Editing a minibinder against a YbaB/EbfC family protein

The starting design is a 71-residue helical minibinder that lays its first two helices against a YbaB/EbfC family DNA-binding protein from Cytophagaceae. All structures and outcomes here are computed rather than measured, so even a believable effect on binding is only a prediction.

Target: MQTQTIEGIKSQLENFRSNLIEEFQDANQRVKLKINGHFKIIELKVPDDLRTEEIERIVPELFTKAIESIGNRIRQKLEEMQTVPN

Starting design: SEEFVRRLAKVAKFVERKVEKLLEKIIESGGEITEEDEEDYIEIIRKVIEQMKKEIVDPAAAEAYLERLES

A model of the two together, with the target as the first chain:
């Protein structure tokens, strides 16, 4: 019973993370990062005319933002799974 | 460039490994998220920022993010 519950929770969370896809853009909407709940990069779109220094500033900032947002979504899902609705 | 994408993917794998370990710990201990688990998650983000400094090199962006976490 407990083993099935734990594996059921892991499986449900795995499916949630795999289906969680979020998109992030910089302030000028030139760089796009699409990433899933396993932090797998689905799409990274960078205009050809961006300088290397700009890319190295913008992309880490977007990735950091994505980690925070996705982490919050995963935490919320875990809390939902622990709080049994009526 | 290919090298930049490769380095970013390396950081992404690092974060997935750390988050997966934390999630397994939480699930196996009954699924309640504790204050200690919240602190562990913040530490993961800090380590990811350090890994990005090592692989991608934009210390200004990393420091700005750390300041937001500390607030």
């Amino acid at each position: 019973m407990q083993t099935q519950t734990i594996e059921g929770i892991k499986s449900q969370l795995e499916n949630f993370r795999s289906n969680l896809i979020e998109e992030f853009q910089d302030a000028n909407q030139r760089v796009k990062l699409k990433i899933n709940g396993h932090f797998k990069i689905i799409e990274l779109k960078v205009p050809d005319d961006l300088r290397t220094e700009e890319i190295e500033r913008i992309v880490p900032e977007l990735f950091t933002k994505a980690i925070e947002s996705i982490g919050n979504r995963i935490r919320q899902k875990l809390e939902e799974m622990q709080t049994v609705p009526n | 460039s290919e090298e930049f994408v490769r380095r970013l993917a390396k950081v992404a794998k690092f974060v997935e490994r750390k988050v997966e370990k934390l999630l397994e710990k939480i699930i196996e201990s009954g699924g309640e998220i504790t204050e200690e688990d919240e602190e562990d998650y913040i530490e993961i983000i800090r380590k990811v920022i350090e890994q990005m400094k090592k692989e991608i090199v934009d210390p200004a962006a990393a420091e700005a993010y750390l300041e937001r976490l500390e607030s």

Along binder helix 1, F4, L8, A12, V15 and V19 cover a hydrophobic stretch that includes target F39, I41, I55, V59, F63 and I67. Binder E16 pairs with target R17, while binder L23 and I27 reach target I6, I9, L13 and I74. In helix 2, binder Y41, V48, M52 and I56 follow the target helix from G71 back to P60. Each trial is made on, and compared with, the best design so far, called the working design.

Trial 1 is I26K, at a helix 1 isoleucine that only grazes target L78. The variant is predicted to bind much worse and is dropped. The lysine finds no lasting partner on the target. So small a lost contact hardly explains the result; the isoleucine may help hold the binder's own helices together.

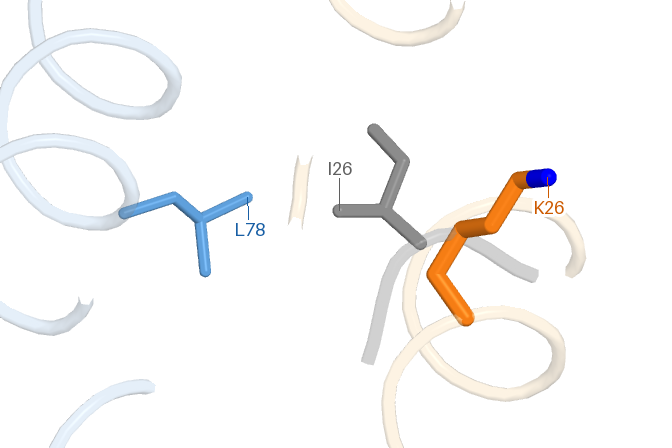
I26K beside target L78, with the old side chain in gray, the new one in orange and target residues in blue. These views use one predicted model apiece and draw its polar contacts as dashes; only those that persist from model to model count as bonds in the text.

Trial 2, E16T, replaces the glutamate that forms a salt bridge with target R17 and both hydrogen-bonds to and rests on target H38. By the model, it is less likely to bind, and it is not kept. Threonine hydrogen-bonds to the backbone of target H38 but loses target R17, probably for lack of reach. Binder F4 also leaves target E56.

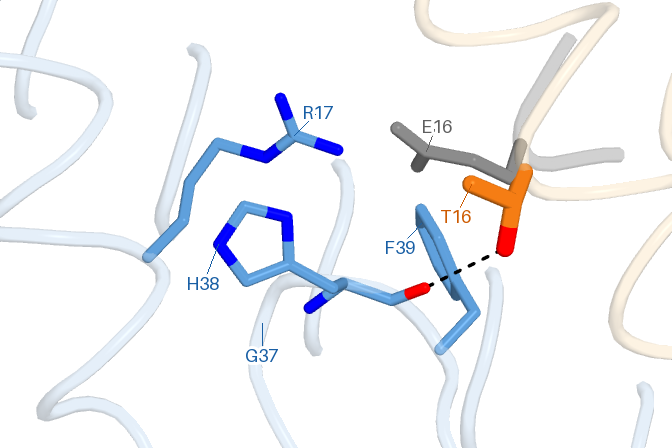
E16T with target R17, H38 and F39.

Trial 3 is V5Y/A12I/E16N/V48F. Binder V5 brushes target L44, A12 sits on target F63, E16 holds target R17 and H38, and V48 lies on target I67. Predicted binding is much worse, so the set is discarded. Yet Y5 packs on target L44, I12 adds target F39, N16 hydrogen-bonds to target R17, and F48 keeps target I67, although binder V15 loses it. These contacts do not explain the drop; the enlarged side chains may crowd the interface.

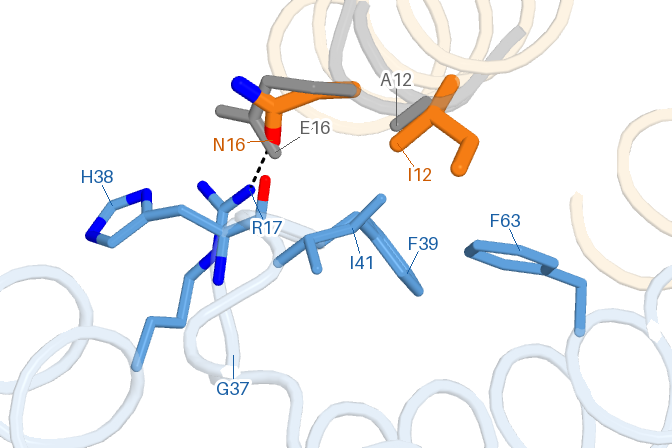
E16N and A12I with target R17, H38, F39, I41 and F63.

Trial 4 combines V15H/E16Y/I27V/Y65V. Binder V15 covers target F39 and I67, E16 pairs with target R17, I27 meets target I6, I9 and K10, and Y65 has no regular target contact. The model makes this variant far less likely to bind, and it is rejected. It cannot be placed reliably on the target. A polar ring on a hydrophobic patch and the removal of the charge pair are both possible causes.

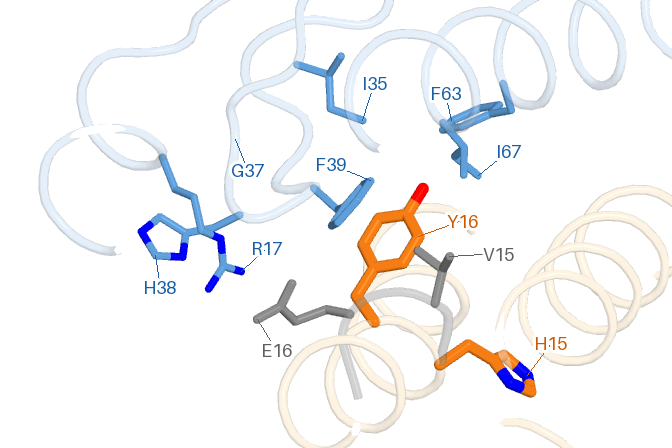
E16Y and V15H with target R17, H38, F39, F63 and I67.

Trial 5 is L8D, at the leucine lying against target I41 and F63. It is predicted to bind much worse, and leucine stays. No convincing bound arrangement emerges. The likely reason is that aspartate must give up water to enter this hydrophobic patch, with no opposite charge to compensate.

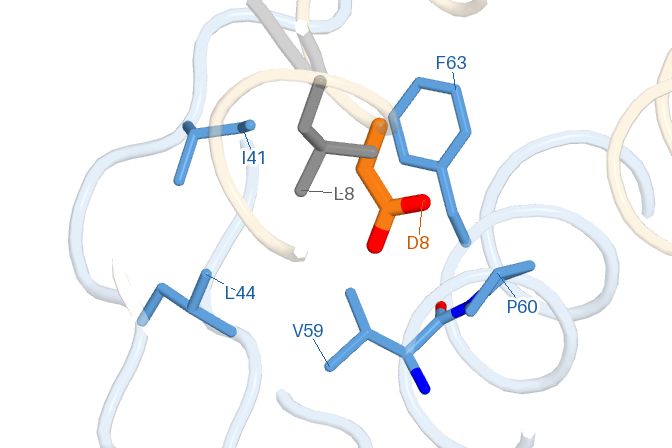
L8D laid onto the earlier pose, among target I41, L44, V59 and F63.

Trial 6, E38D, shortens a helix 2 glutamate that sits near the like charge of target E79. Predicted binding is essentially unchanged, and the edit is not adopted. The aspartate forms a salt bridge with target R75. Such a pair may be worth little where water competes for both partners.

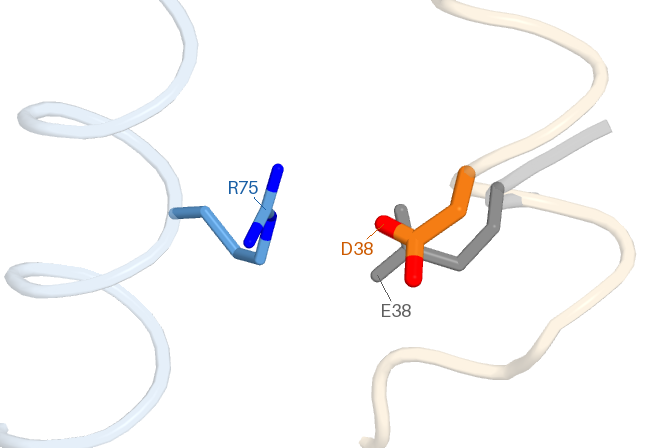
E38D beside target R75.

Trial 7 is M52I, where the methionine rests on target P60 and F63. The variant is predicted to bind better and becomes the working design. Isoleucine keeps target P60, and binder Y41 and I45 now pack on target I67, while binder L8 eases off target I41 and binder I56 off target P60. The more compact, less flexible side chain may let helix 2 settle more closely on the target.

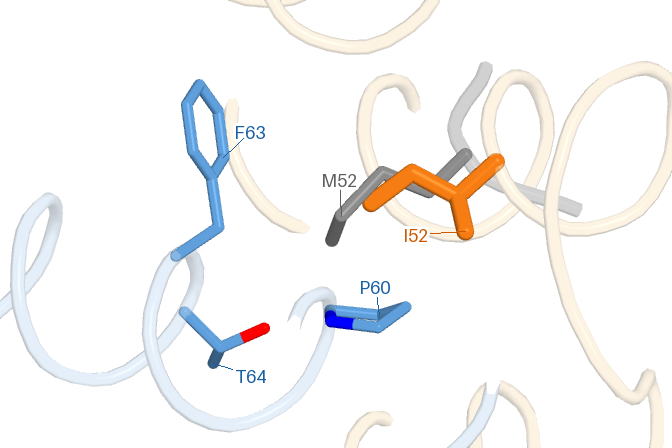
M52I with target P60, F63 and T64.

Trial 8 is F4R/L8H/E28D/D58T. Binder F4 lies on target I55 and V59, L8 lightly touches the patch around target F63, E28 grazes target I6, and D58 makes no sustained contact. This design is much less likely to bind, by the model, and is dropped. Its position on the target is uncertain. Polar groups at 4 and 8 plausibly mismatch the hydrophobic surface, echoing L8D, though no edit is isolated.

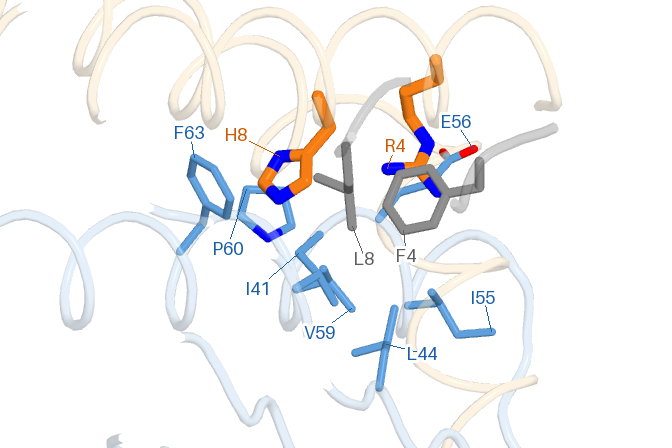
L8H and F4R laid onto the earlier pose, near target I41, L44, I55, V59 and F63.

Trial 9 makes F4N/V15Y/L23H/I33R. Binder F4 contacts target I55 and V59, V15 target F39 and I67, L23 target L13, R17 and I74, and I33 target R75. The prediction is for far worse binding, and nothing is retained. The model finds no trustworthy complex. Hydrophobic contacts along the whole interface become more polar at once, and R33 could repel target R75, so the blame cannot be narrowed.

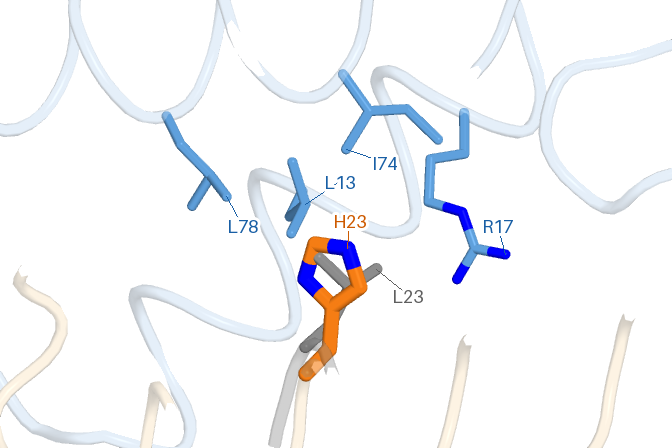
L23H laid onto the earlier pose, with target L13, R17, I74 and L78.

Trial 10 is L8I/E16N/E24D/I45K. Binder L8 skims target I41, L44, V59 and F63, E16 holds target R17 and H38, E24 pairs with target K10, and I45 sits on target I67. By the model, the variant is more likely to bind, and all four edits enter the working design. I8 packs on target L44 and F63. N16 hydrogen-bonds to target R17 and lies against target H38 and F39, while D24 keeps the bridge to target K10. K45 still covers target I67 and adds a salt bridge with target E68. Lysine seems suited to this boundary, offering a hydrocarbon stem and a charged tip, but the credit belongs to the set.

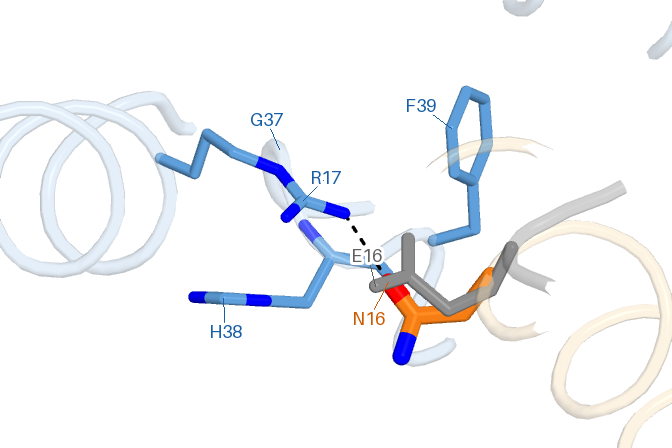
E16N with target R17, H38 and F39.

Trial 11 is V15A/K47L/V57T/Y65R. Binder V15 now touches only target F39, V57 meets target E56, and neither K47 nor Y65 holds a target contact. The result is predicted to bind better, so it takes over as the working design. A15 and T57 keep the same partners, and L47 and R65 stay clear of the target. Binder A12 gains target F39, and binder I49 gains target I67. A smaller residue at 15 may allow a closer approach, though effects on the binder's own fold could matter as much.

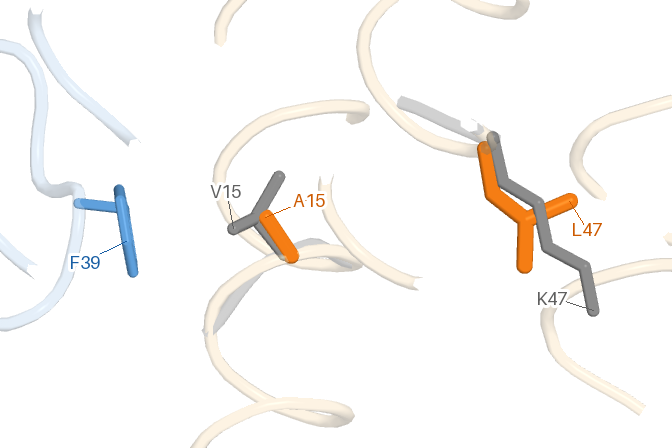
V15A and K47L, with target F39.

Trial 12 tries E20T/L23Y/G31N/T57N. Binder E20 is near the like charge of target E14, L23 rests on target L13, R17 and I74, G31 brushes target Q82, and T57 meets target E56. The model rates it about as likely to bind, and the working design stands. T20 hydrogen-bonds to target R17, Y23 trades target R17 for L78, N31 hydrogen-bonds to target Q82, and N57 keeps its partner. Binder D24 loses its bridge to target K10, so gains and losses may cancel.

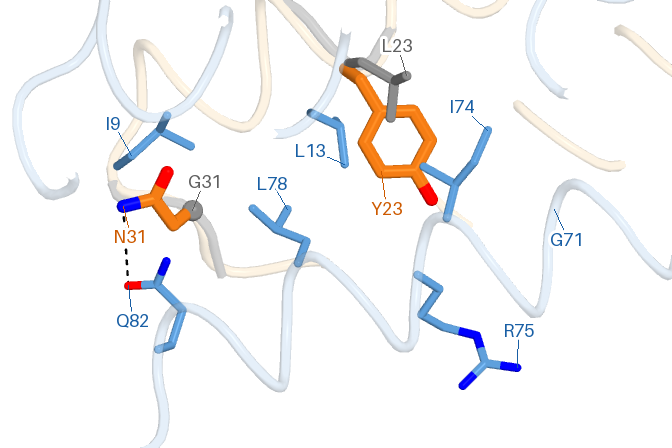
L23Y and G31N with target L13, I74, L78 and Q82.

Trial 13 is V5L/Y41L/I52V/I56E. Binder V5 touches target L44, and Y41 packs on target I67 and G71 and hydrogen-bonds to their backbone. Binder I52 covers target P60 and F63, and I56 target I55, E56 and P60. Binding is predicted to be much worse, and the set is abandoned. L5 adds target V59 and V52 keeps its partners, but L41 loses the hydrogen bonds and shifts to target R75. The new glutamate touches only target E56, another acid. Either of these last two changes could be costly.

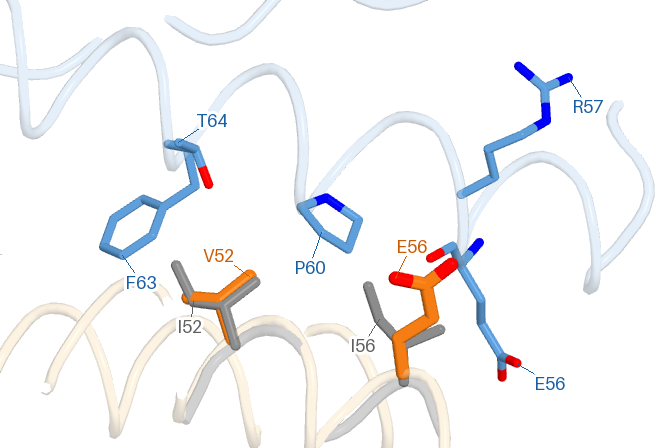
I56E and I52V with target E56, P60 and F63, the old binder laid onto the new pose.

Trial 14 brings V5F/N16D/I49F/I56M. Binder V5 lies on target L44, N16 hydrogen-bonds to target R17, I49 spans target F63, T64 and I67, and I56 meets target I55, E56 and P60. The variant is far less likely to bind, by the model, and is set aside. D16 makes a salt bridge with target R17, and M56 trades target I55 for V59. F5 moves to target I41 and F49 to target P60, while binder I8 leaves target L44. The rings may be too bulky for the original seats.

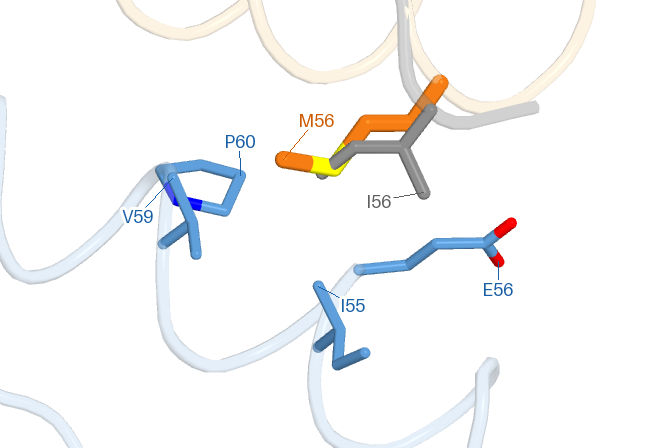
I56M with target I55, E56, V59 and P60.

Trial 15 is I52F, at the isoleucine on target P60 and F63. It is predicted to bind much worse, and isoleucine remains. The ring keeps only target F63. Binder A15 loses target F39, binder Y41 its hydrogen bond to target G71, and binder K45 its packing on target E68. Such scattered losses from one edit suggest that the ring wedges the binder out of position.

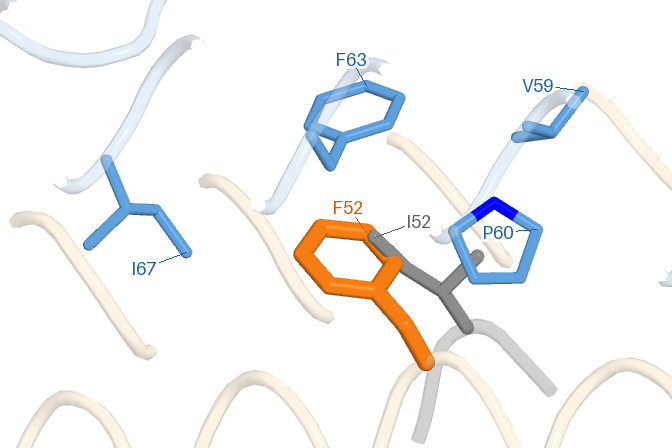
I52F with target V59, P60, F63 and I67.

Trial 16 is N16S/I27D/G30L/I52Y. Binder N16 contacts target R17, H38 and F39, I27 target I6, I9 and K10, and I52 target P60 and F63, while G30 just reaches target Q82. The model gives it a far lower chance of binding, and it is discarded. No dependable complex results. Another ring at 52 and a charge against the target's isoleucines are both plausible causes.

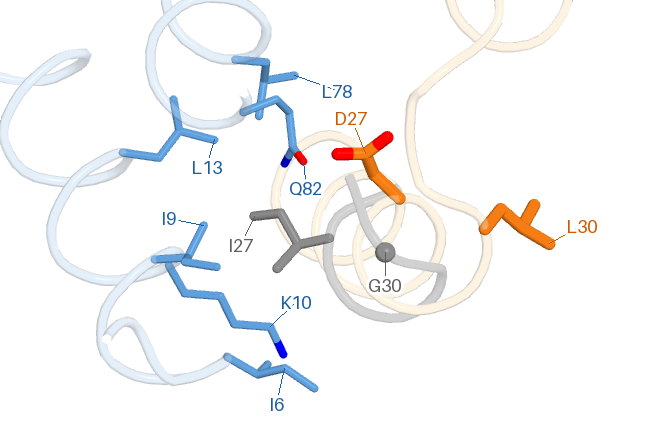
I27D and G30L laid onto the earlier pose, near target I6, I9, K10, L78 and Q82.

Trial 17 is L23A/I52V/K53E/I56H. Binder L23 lies among target L13, R17 and I74, and binder I52, K53 and I56 all touch target P60. Predicted binding is far worse, so none is carried forward. A23 only skims target L13 and L78, E53 loses steady contact, and H56 keeps only target E56, although V52 holds its partners. Binder F4 gains contacts, but binder I8, A12 and A15 shed some. Thinner hydrophobic cover at both ends is a reasonable explanation.

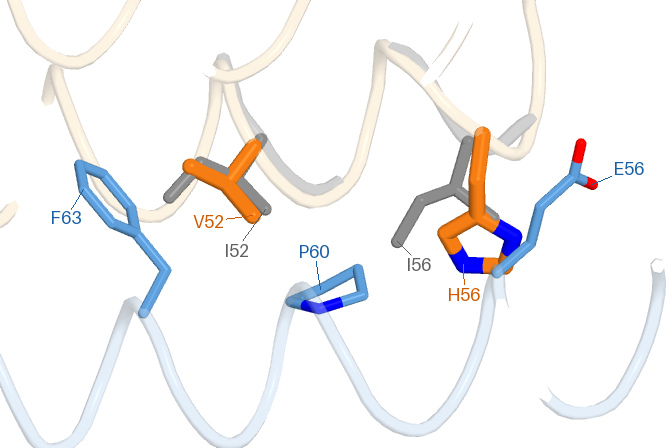
I56H and I52V with target E56, P60 and F63, the old binder laid onto the new pose.

Trial 18 makes L23V/I27L/I52M/K53W. Binder L23 and I27 together cover target I6, I9, K10, L13, R17 and I74, while binder I52 and K53 flank target P60. This variant is predicted to bind much worse and is not kept. V23 loses target R17 and I74, and L27 loses target I6, both turning toward target L78. M52 keeps target P60 and F63, and W53 adds target E56, but binder Y41 loses its hydrogen bond to target G71. Every replacement is hydrophobic, which suggests that shape matters too.

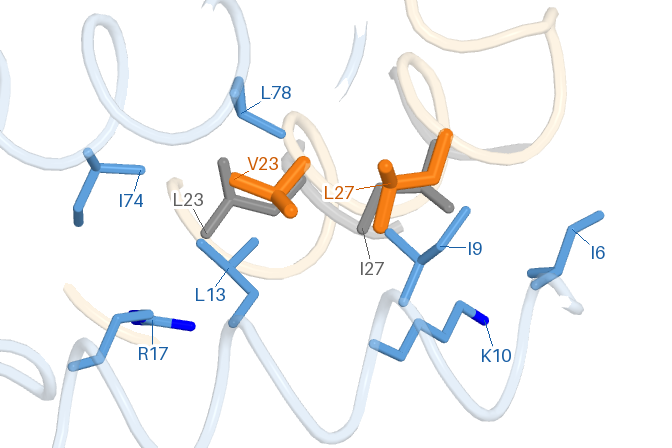
I27L and L23V with target I6, I9, K10, L13, I74 and L78.

Trial 19, I8L, restores leucine where isoleucine packs on target L44 and F63. The model sees no real change in the likelihood of binding, and isoleucine stays. Leucine keeps target F63 but not L44, and binder I56 gains target V59. Either side chain appears to serve, so the gain in trial 10 probably owes more to its other edits.

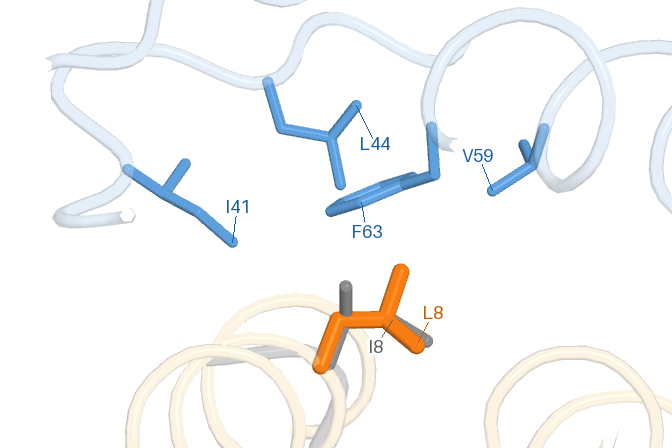
I8L with target I41, L44, V59 and F63.

The best design overall comes from trial 11 and carries L8I/V15A/E16N/E24D/I45K/K47L/M52I/V57T/Y65R. It is predicted to bind much better than the start, and its interface is modelled with confidence.

Final design: SEEFVRRIAKVAKFANRKVEKLLDKIIESGGEITEEDEEDYIEIKRLVIEQIKKEITDPAAAEARLERLES

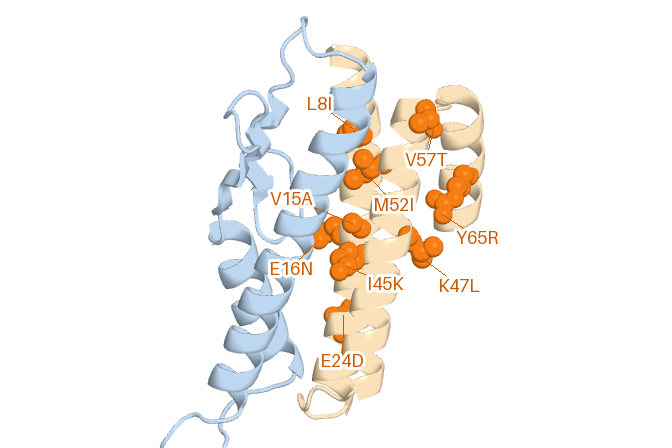
The final complex, with the target in pale blue, the binder in pale orange and the side chains that differ from the start as orange spheres.

For this target, the predictions favor a long, closely fitted hydrophobic face. Single edits give the clearest guidance. Binder position 8, against target F63, takes leucine or isoleucine but not aspartate. Position 52, against target P60, does better with isoleucine than with methionine or phenylalanine. Position 26 prefers isoleucine to lysine despite little target contact.

Grouped edits point more tentatively to small residues at binder 12 and 15 over target F39, and to hydrophobic ones at 4, 27, 49 and 56. Position 23 appears to need enough bulk to reach target I74, which leucine and tyrosine both supply.

The favored polar contacts border that face. Binder 16 reaches target R17, as glutamate or as the asparagine of the best design, and an acid at 24 pairs with target K10. Binder Y41 hydrogen-bonds to the backbone of target I67 and G71, and binder K45 pairs with target E68. The predictions argue against putting charges on the hydrophobic patches or forcing rings into the tight fit near target P60 and F63, and an added salt bridge or hydrogen bond does not by itself promise better predicted binding.